Design review of a minibinder against a DUF1492 protein

The starting design is a helical minibinder of 93 residues, modelled against a largely helical site on a DUF1492 domain-containing protein from Phascolarctobacterium faecium. Every structure and binding effect described here is inferred by computation, and none has been observed experimentally.

Target sequence, possibly one domain of the protein: MTIEEIKAKLKRYRFIAGEISDLLDERERLRSLAEKIIPSLSFAPVHGANTDKMAPVIANLIEVERYIEKRSKELLRARVEAEQLIDRLSDERHRAVLKSYYFSRRNWQDVADALHYDKRSVLRFHGWALLEMVKMS

Starting binder sequence: SSRELARELDRVPEEADRVVARYAEVVAAAPGADQDGEVARLLSSGASSLDWLEYLLEFYEQTGDPRIAAGIVELLVLLERGIDSILRETFSS

Here is the predicted structure of the unmutated complex.
Amino acid sequence: MTIEEIKAKLKRYRFIAGEISDLLDERERLRSLAEKIIPSLSFAPVHGANTDKMAPVIANLIEVERYIEKRSKELLRARVEAEQLIDRLSDERHRAVLKSYYFSRRNWQDVADALHYDKRSVLRFHGWALLEMVKMS
Amino acid sequence: SSRELARELDRVPEEADRVVARYAEVVAAAPGADQDGEVARLLSSGASSLDWLEYLLEFYEQTGDPRIAAGIVELLVLLERGIDSILRETFSS
């Protein structure tokens, strides 16, 4: 595998996690809207008027939930693939840098802070880890 | 671990099945319910919670029964709780 192919495999988890975060925000908005409408349904037995408001909201919720379920399964697969690559590395510092970055939403400074390294060392460990993965593939 | 995550995802359907069974009873009791035997088909086939949600939405659109709308939202909340718990643990680790 090339460096770019390895980075793509490592980034996949992080990318899917970001998509799920966006979907969770949309779901919360739609659920809040649905919960406001449901009390109105209890007081308004007239068929049609409340159904017209509620049905589109529920349809969107079902669609968003379908995407979240699909991406959650893909997140698990991406995690396993990334862990398989990372766990082959012999250096514990390299493994820690990759896990701290690719399995979170951290930027490189936050990784450095969490692991108690300076940022330059974190970036060096990342580069060495990628080169080792290329040689192993 | 990835095994723990997979087990958590499997747990979500059991809670959803209880909600679905309750609302299948409501649908079956309603006038005009299940004219094409769709409820029996969904129960016997092991249909997913999302397949049930699509059916319940169609039934809600036809009847306007607020118990069905409330059930759909309750089922969504149950599905969300399991997935959210697993995702929250994964994002925080």
């Amino acid at each position: 595998m090339t460096i770019e192919e390895i980075k793509a495999k490592l980034k996949r988890y992080r990318f899917i996690a970001g998509e799920i975060s966006d979907l969770l925000d949309e779901r919360e908005r739609l659920r809040s809207l649905a919960e406001k409408i449901i009390p109105s349904l209890s007081f308004a037995p007239v068929h049609g008027a409340n159904t017209d408001k509620m049905a589109p909201v529920i349809a969107n919720l079902i669609e968003v939930e379908r995407y979240i379920e699909k991406r959650s399964k893909e997140l698990l697969r991406a995690r396993v693939e990334a862990e398989q690559l990372i766990d082959r590395l012999s250096d514990e510092r390299h493994r820690a840098v990759l896990k701290s970055y690719y399995f979170s939403r951290r930027n490189w400074q936050d990784v450095a802070d969490a692991l108690h390294y300076d940022k330059r060392s974190v970036l060096r460990f990342h580069g060495w880890a990628l080169l080792e993965m290329v040689k192993m593939s | 671990s990835s095994r723990e995550l997979a087990r958590e995802l499997d747990r979500v359907p059991e809670e959803a099945d209880r909600v679905v069974a309750r609302y299948a009873e409501v649908v079956a009791a309603a006038p005009g319910a299940d004219q094409d035997g769709e409820v029996a088909r969904l129960l016997s086939s092991g249909a997913s919670s999302l397949d049930w949600l699509e059916y319940l939405l169609e039934f809600y659109e036809q009847t306007g029964d607020p118990r069905i709308a409330a059930g759909i939202v309750e089922l969504l909340v149950l599905l969300e709780r399991g997935i959210d718990s697993i995702l929250r643990e994964t994002f925080s680790s």

The binder's third helix lays Leu53 and Leu57 on a hydrophobic patch around target Ile62, while its Glu54 forms a salt bridge with target Arg66. On the fourth helix, Glu80 and Asp84 pair with target Arg31 and Arg27, and Leu87 and Phe91 cover target Ile20. The first helix reaches target Leu76 through Leu5. Each mutant is made from, and compared with, the best design so far, called the incumbent.

The first mutant combines Ile72Trp and Glu80Tyr, and the predicted effect is negative. Binder Ile72 rests on target Ile58, while Glu80 bridges to target Arg31 despite lying near the like-charged Glu65. The mutant cannot be placed on the target with confidence, so its contacts are unknown. Added bulk or the lost charge could be responsible.

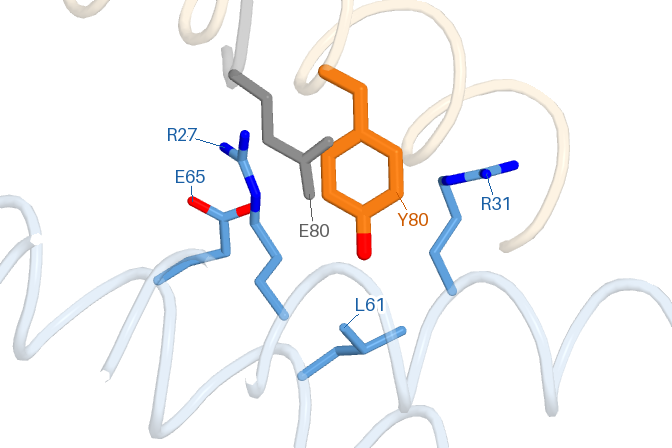
Glu80Tyr near target Arg27, Arg31, Leu61 and Glu65, with the old side chain in gray, the new one in orange and target residues in blue. The close-ups each come from a single predicted structure, whose polar contacts are dashed; the discussion ignores those that don't recur across predictions.

Leu57Ile with Leu87Phe is predicted to be strongly deleterious. Binder Leu57 sits among target Ala55, Ile58, Ala59 and Ile62, and Leu87 lies on target Ile20. Again no reliable binding arrangement emerges. Both replacements are hydrophobic, which suggests that shape matters at one or both sites.

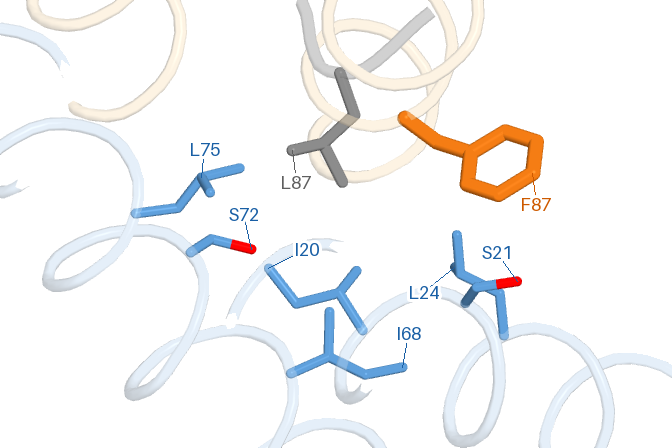
Leu87Phe among target Ile20, Leu24, Ile68 and Leu75.

For Ala70Arg, on the fourth helix, the predicted effect is strongly positive. The alanine has no stable contact, whereas the arginine packs against target Ile38, apparently using its length to reach a hydrophobic surface. The first helix also engages further: binder Ser2 gains a backbone hydrogen bond to target Glu83, and Leu5 and Ala6 meet target Leu75 and Leu76, respectively. This mutant becomes the incumbent.

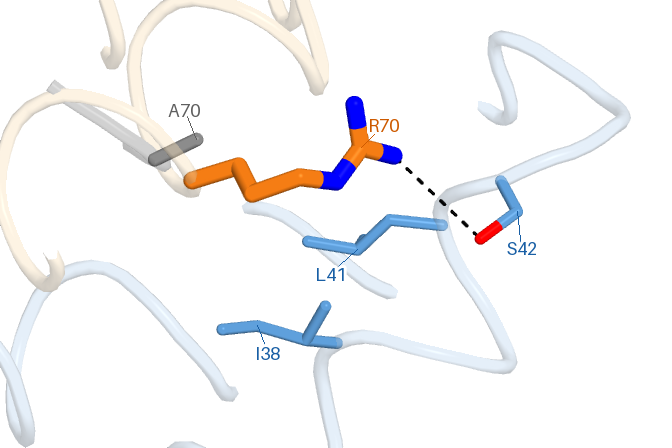
Ala70Arg beside target Ile38, Leu41 and Ser42.

Arg70Lys is predicted to be strongly deleterious. Lysine keeps the charge but loses the contact with target Ile38, and the binder sits differently. Positive charge alone therefore seems insufficient; arginine's extra reach and flat guanidinium group may be what suit this surface.

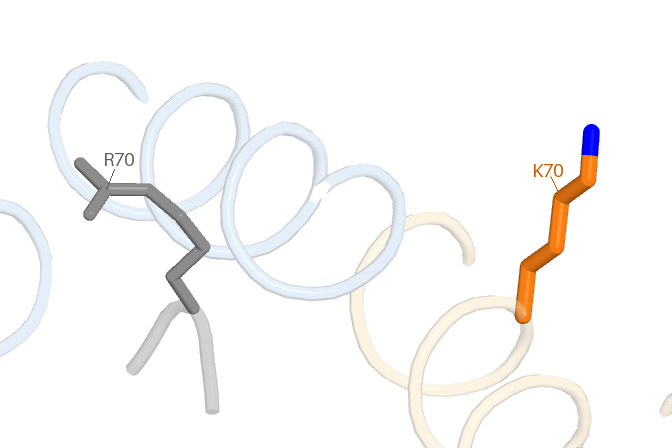
Arg70Lys, with the old binder overlaid on the new pose and no target residue near enough to draw.

Next come Glu54Tyr and Leu76Tyr, whose joint predicted effect is negative. Binder Tyr54 still touches target Ile62 but cannot form the salt bridge to Arg66. Binder Tyr76 stays on target Leu61 and gains a hydrogen bond to Glu65, while leaving Ile62. The binder shifts, and its Ser2 loses hydrogen bonding to target Glu83. These losses plausibly outweigh the new contacts, though neither substitution is isolated.

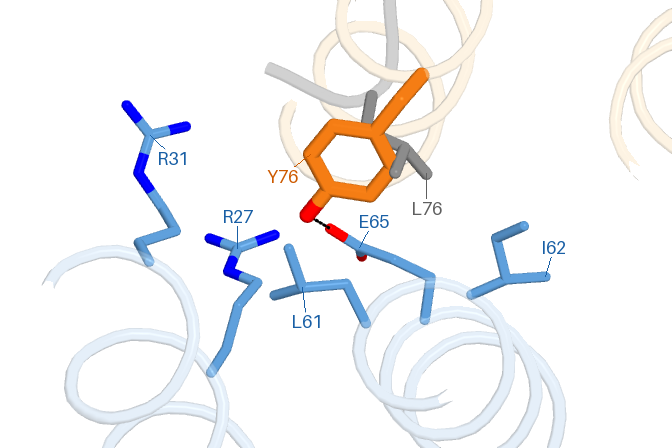
Leu76Tyr near target Leu61, Ile62 and Glu65.

On the first helix, Leu9Phe is predicted to be deleterious. The ring adds target Lys73 to the leucine's contacts with Ser72 and Leu76. However, binder Arg70 leaves target Ile38, Leu5 leaves target Leu75, and the Ser2 backbone hydrogen bond disappears. The larger side chain may gain local contact by unsettling the wider fit.

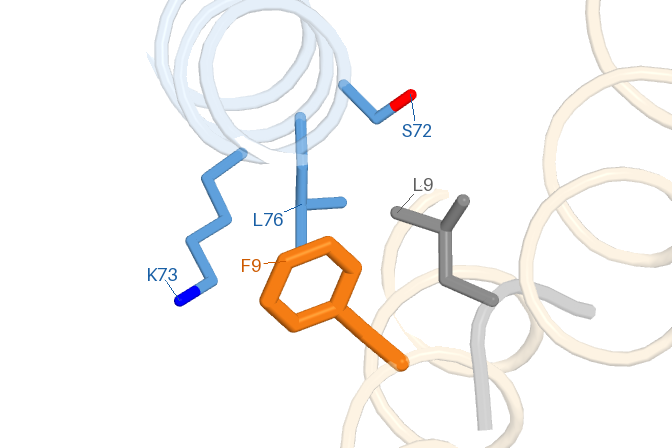
Leu9Phe against target Ser72, Lys73 and Leu76.

Ala40Ser together with Thr90Val has a positive predicted effect. Binder position 40, on the second helix, makes no lasting contact in either form. Val90 keeps the threonine's contact with target Tyr13 and adds packing on Leu76 and Arg79, plus a backbone hydrogen bond to Arg79. Exchanging a hydroxyl for a methyl plausibly suits this partly nonpolar site, but the gain belongs to the pair. Elsewhere, binder Arg3 reaches target Val80 and Leu9 reaches target Lys73, although the Ser2 backbone bond and the Leu5 contact with target Leu75 lapse. Both substitutions join Arg70 in the new incumbent.

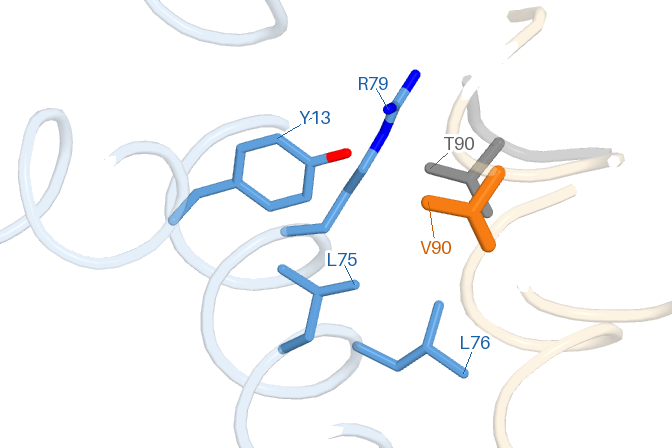
Thr90Val near target Tyr13, Leu75, Leu76 and Arg79, with the old binder overlaid on the new pose.

The predicted effect of Leu9Val is negative. Valine retains target Lys73 and Leu76 but no longer reaches Ser72, and binder Ile83 loses target Glu69. Since both a larger and a smaller residue fare worse, leucine appears to be a good size for this position.

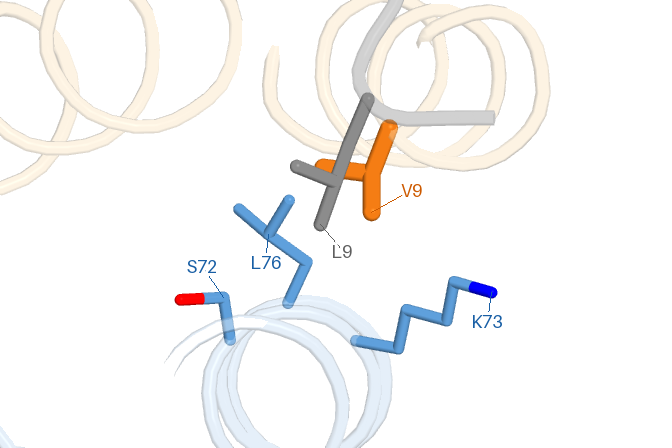
Leu9Val beside target Ser72, Lys73 and Leu76.

Pro13Ile is predicted to be strongly deleterious. Neither residue holds a contact with the target, yet the binder adopts a different pose. Proline may shape the first helix in a useful way, but the contacts do not explain the result.

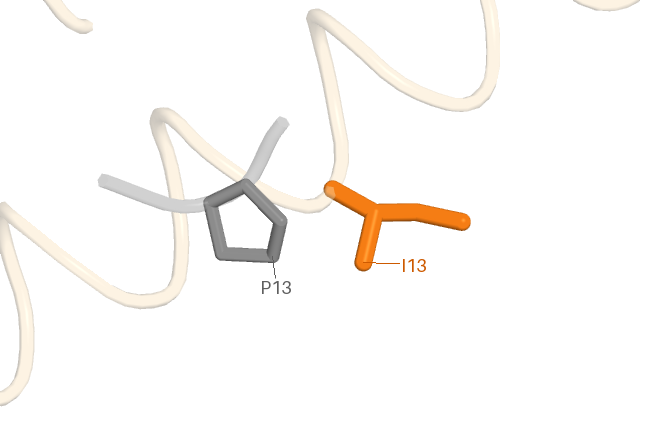
Pro13Ile, with the old binder superposed on the new pose and no target residue within drawing range.

When Ala6Gln is paired with Gly64Tyr, the predicted effect is strongly negative. Binder Gln6 loses the alanine's contact with target Leu76. In the loop before the fourth helix, Gly64 only grazes target His47 and Thr51, whereas Tyr64 packs on Thr51. The fourth helix gains contacts, but binder Ser2, Arg3 and Leu5 lose theirs with target Glu83, Val80 and Leu76. A polar residue on a nonpolar patch, or a loop deprived of its flexible glycine, could be the cause.

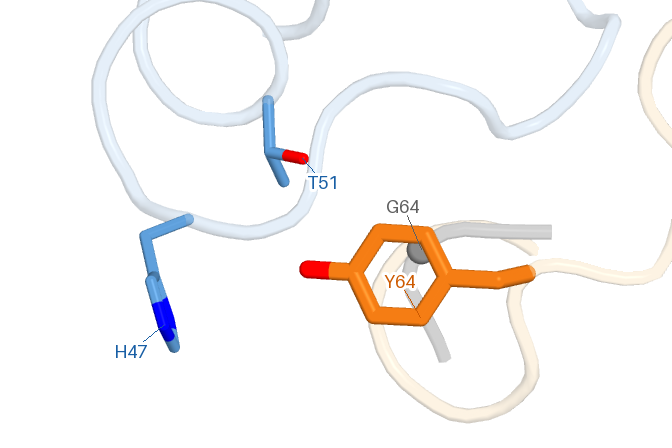
Gly64Tyr next to target His47 and Thr51.

Val77Glu is predicted to be strongly deleterious. Binder Val77 packs on target Arg31, and although glutamate could in principle pair with that arginine, it finds no stable partner and the binding arrangement changes. The site seems to favor nonpolar packing over another charge.

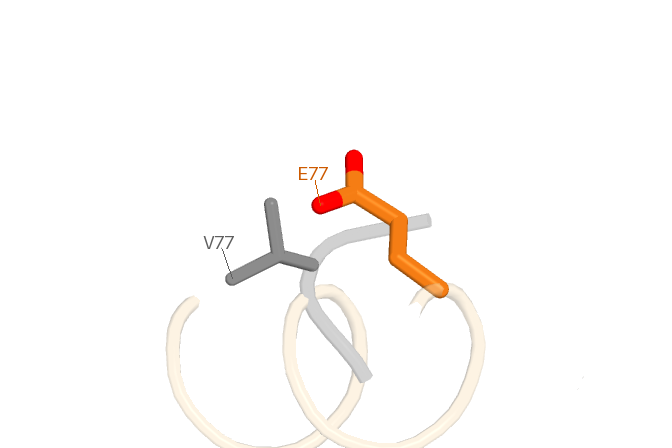
Val77Glu, with the old binder laid over the new pose and no target residue close enough to show.

With Ala69Lys, the predicted effect is negative. Binder Ala69 lightly brushes target Leu41, Met54 and Ile58, and the lysine packs on Met54. Binder Ile83 and Leu87 gain contacts, while Ser2, Arg3 and Leu5 lose their hold on target Glu83, Val80 and Leu76. A long, charged side chain in this hydrophobic corner may tilt the first helix away.

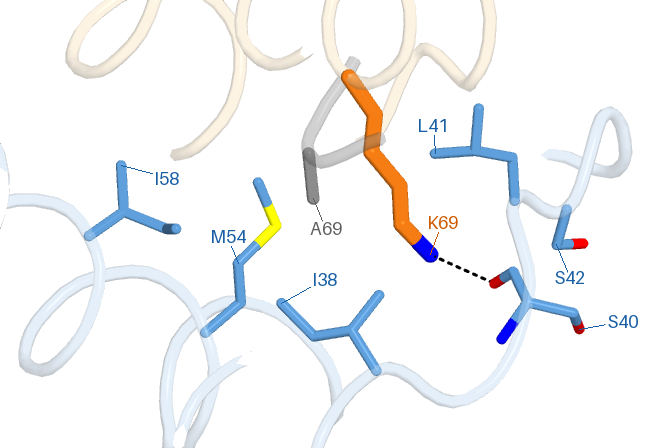
Ala69Lys among target Ile38, Leu41, Met54 and Ile58.

Pro13Ile returns alongside Val73Leu, and the combination is predicted to be deleterious. Binder position 13 remains out of contact, Leu73 lacks the valine's packing on target Ile38, and the binder docks differently. Because Pro13Ile is unfavorable alone, the loss cannot be pinned on Leu73.

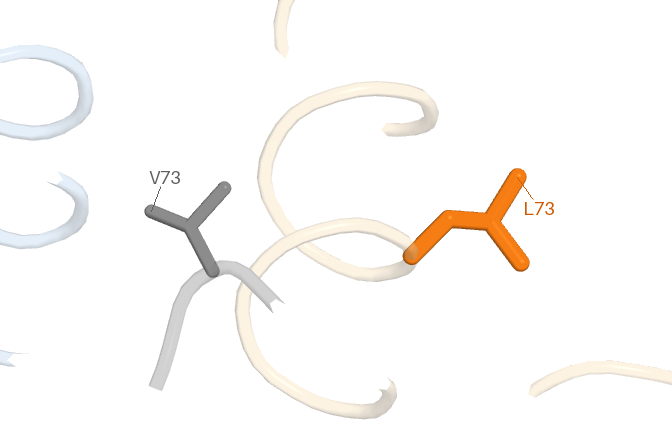
Val73Leu, with the old binder overlaid on the new pose and no target residue near enough to draw.

Ala6Leu is predicted to be neutral. Leucine touches target Leu76 as the alanine does, and binder Ser2 picks up target Arg79. The position seems to accept a larger nonpolar residue without profiting from it, and the incumbent keeps Ala6.

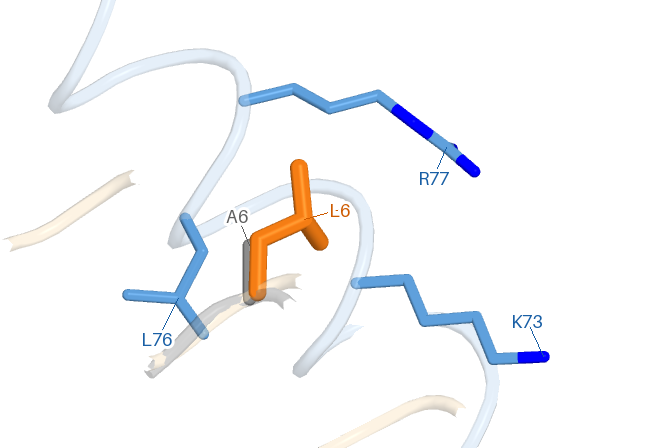
Ala6Leu near target Lys73, Leu76 and Arg77.

Phe59Ala with Arg70Lys has a strongly negative predicted effect. Binder position 59 has no persistent target contact either way, and Lys70 again misses target Ile38. Binder Tyr60 also loses target Ala55 and Ile58. Removing the phenylalanine might loosen the binder's own packing, but the lysine alone has already produced a large loss.

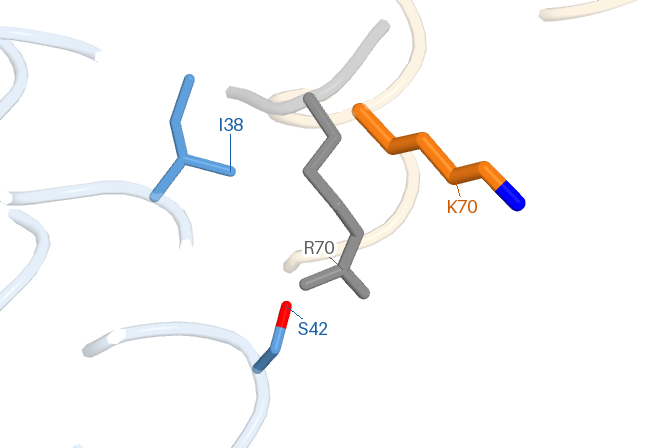
Arg70Lys with target Ile38 and Ser42.

For Glu61Arg and Leu78Arg together, the predicted effect is neutral. Binder Arg61 packs on target Ala55 just as the glutamate does, and position 78 stays clear of the target. Charge seems to matter little at position 61, where neither residue forms a salt bridge. The incumbent is unchanged.

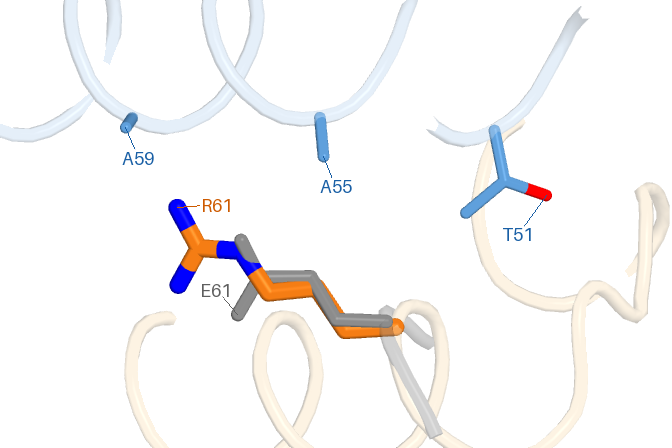
Glu61Arg beside target Thr51, Ala55 and Ala59.

The mutant carrying Asp51Ile and Arg70Phe is predicted to be deleterious. Binder Ile51 forfeits the aspartate's salt bridge to target Arg66, Phe70 fails to keep the contact with target Ile38, and the pose changes. Either loss could account for the result.

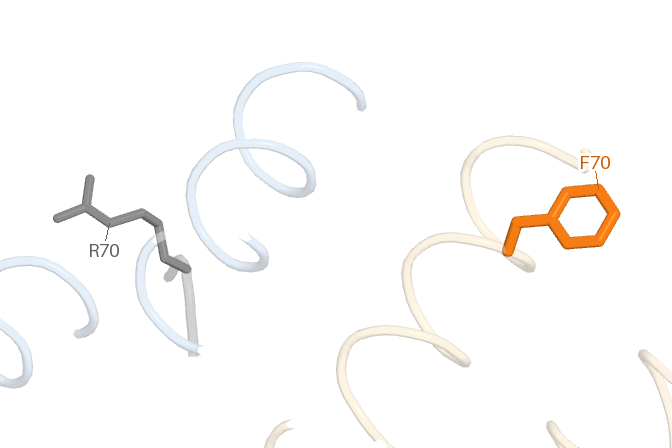
Arg70Phe, with the old binder superposed on the new pose and no target residue within drawing range.

Glu61Tyr is predicted to be neutral. The tyrosine trades target Ala55 for packing and a backbone hydrogen bond with His47. Binder Asp65 and Pro66 gain contacts around target Phe43, while Tyr60 loses target Ile58. The changes appear to balance, and the substitution is not kept.

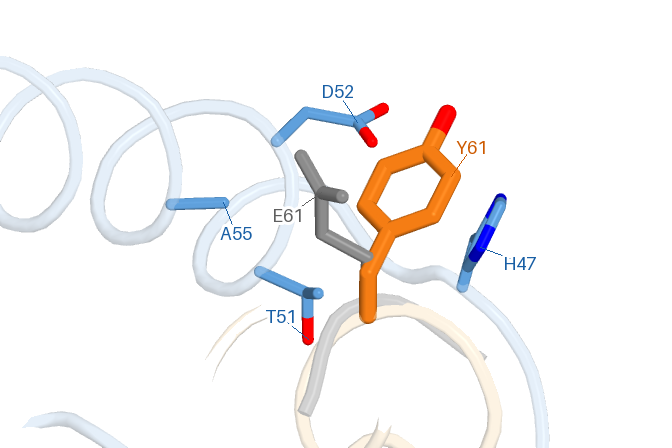
Glu61Tyr near target His47, Thr51, Asp52 and Ala55.

The best design overall carries Ala40Ser, Ala70Arg and Thr90Val. It is predicted to bind much better than the starting design, with a confidently modelled interface.

Final binder sequence: SSRELARELDRVPEEADRVVARYAEVVAAAPGADQDGEVSRLLSSGASSLDWLEYLLEFYEQTGDPRIARGIVELLVLLERGIDSILREVFSS

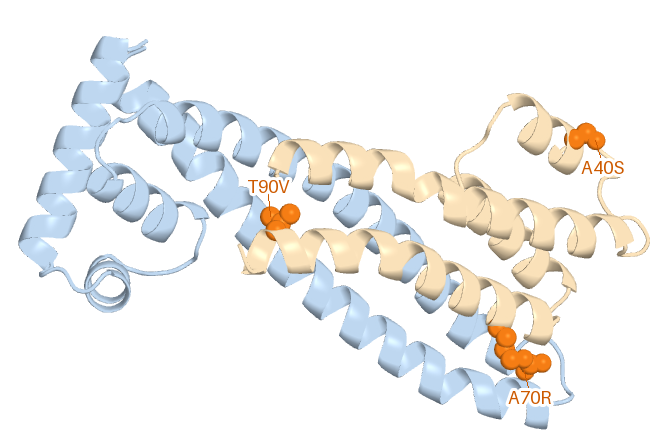
The final complex, with the target in pale blue, the binder in pale orange and the side chains that differ from the start as orange spheres.

Against this target, the predictions favor a closely fitted hydrophobic face with well-placed acidic residues. Binder Leu53, Leu57, Tyr60, Ile72 and Leu76 cover the target helix from Thr51 to Ile62, while Leu87, Val90 and Phe91 cover the region around target Tyr13, Ile20 and Leu75. Binder Asp51 and Glu54 pair with target Arg66, and Glu80 and Asp84 with the target's Arg27 and Arg31 patch. Support for these positions comes from modelled contacts and paired substitutions.

The clearest preferences are for binder Arg70 against target Ile38, Val77 against target Arg31, Leu9 near target Leu76, and proline at position 13. Position 6 accepts alanine or leucine, and position 61 tolerates varied side chains. The predictions argue against lysine at 69 or 70, glutamate at 77, and substitutions that gain a local contact while costing the first helix its grip on the target.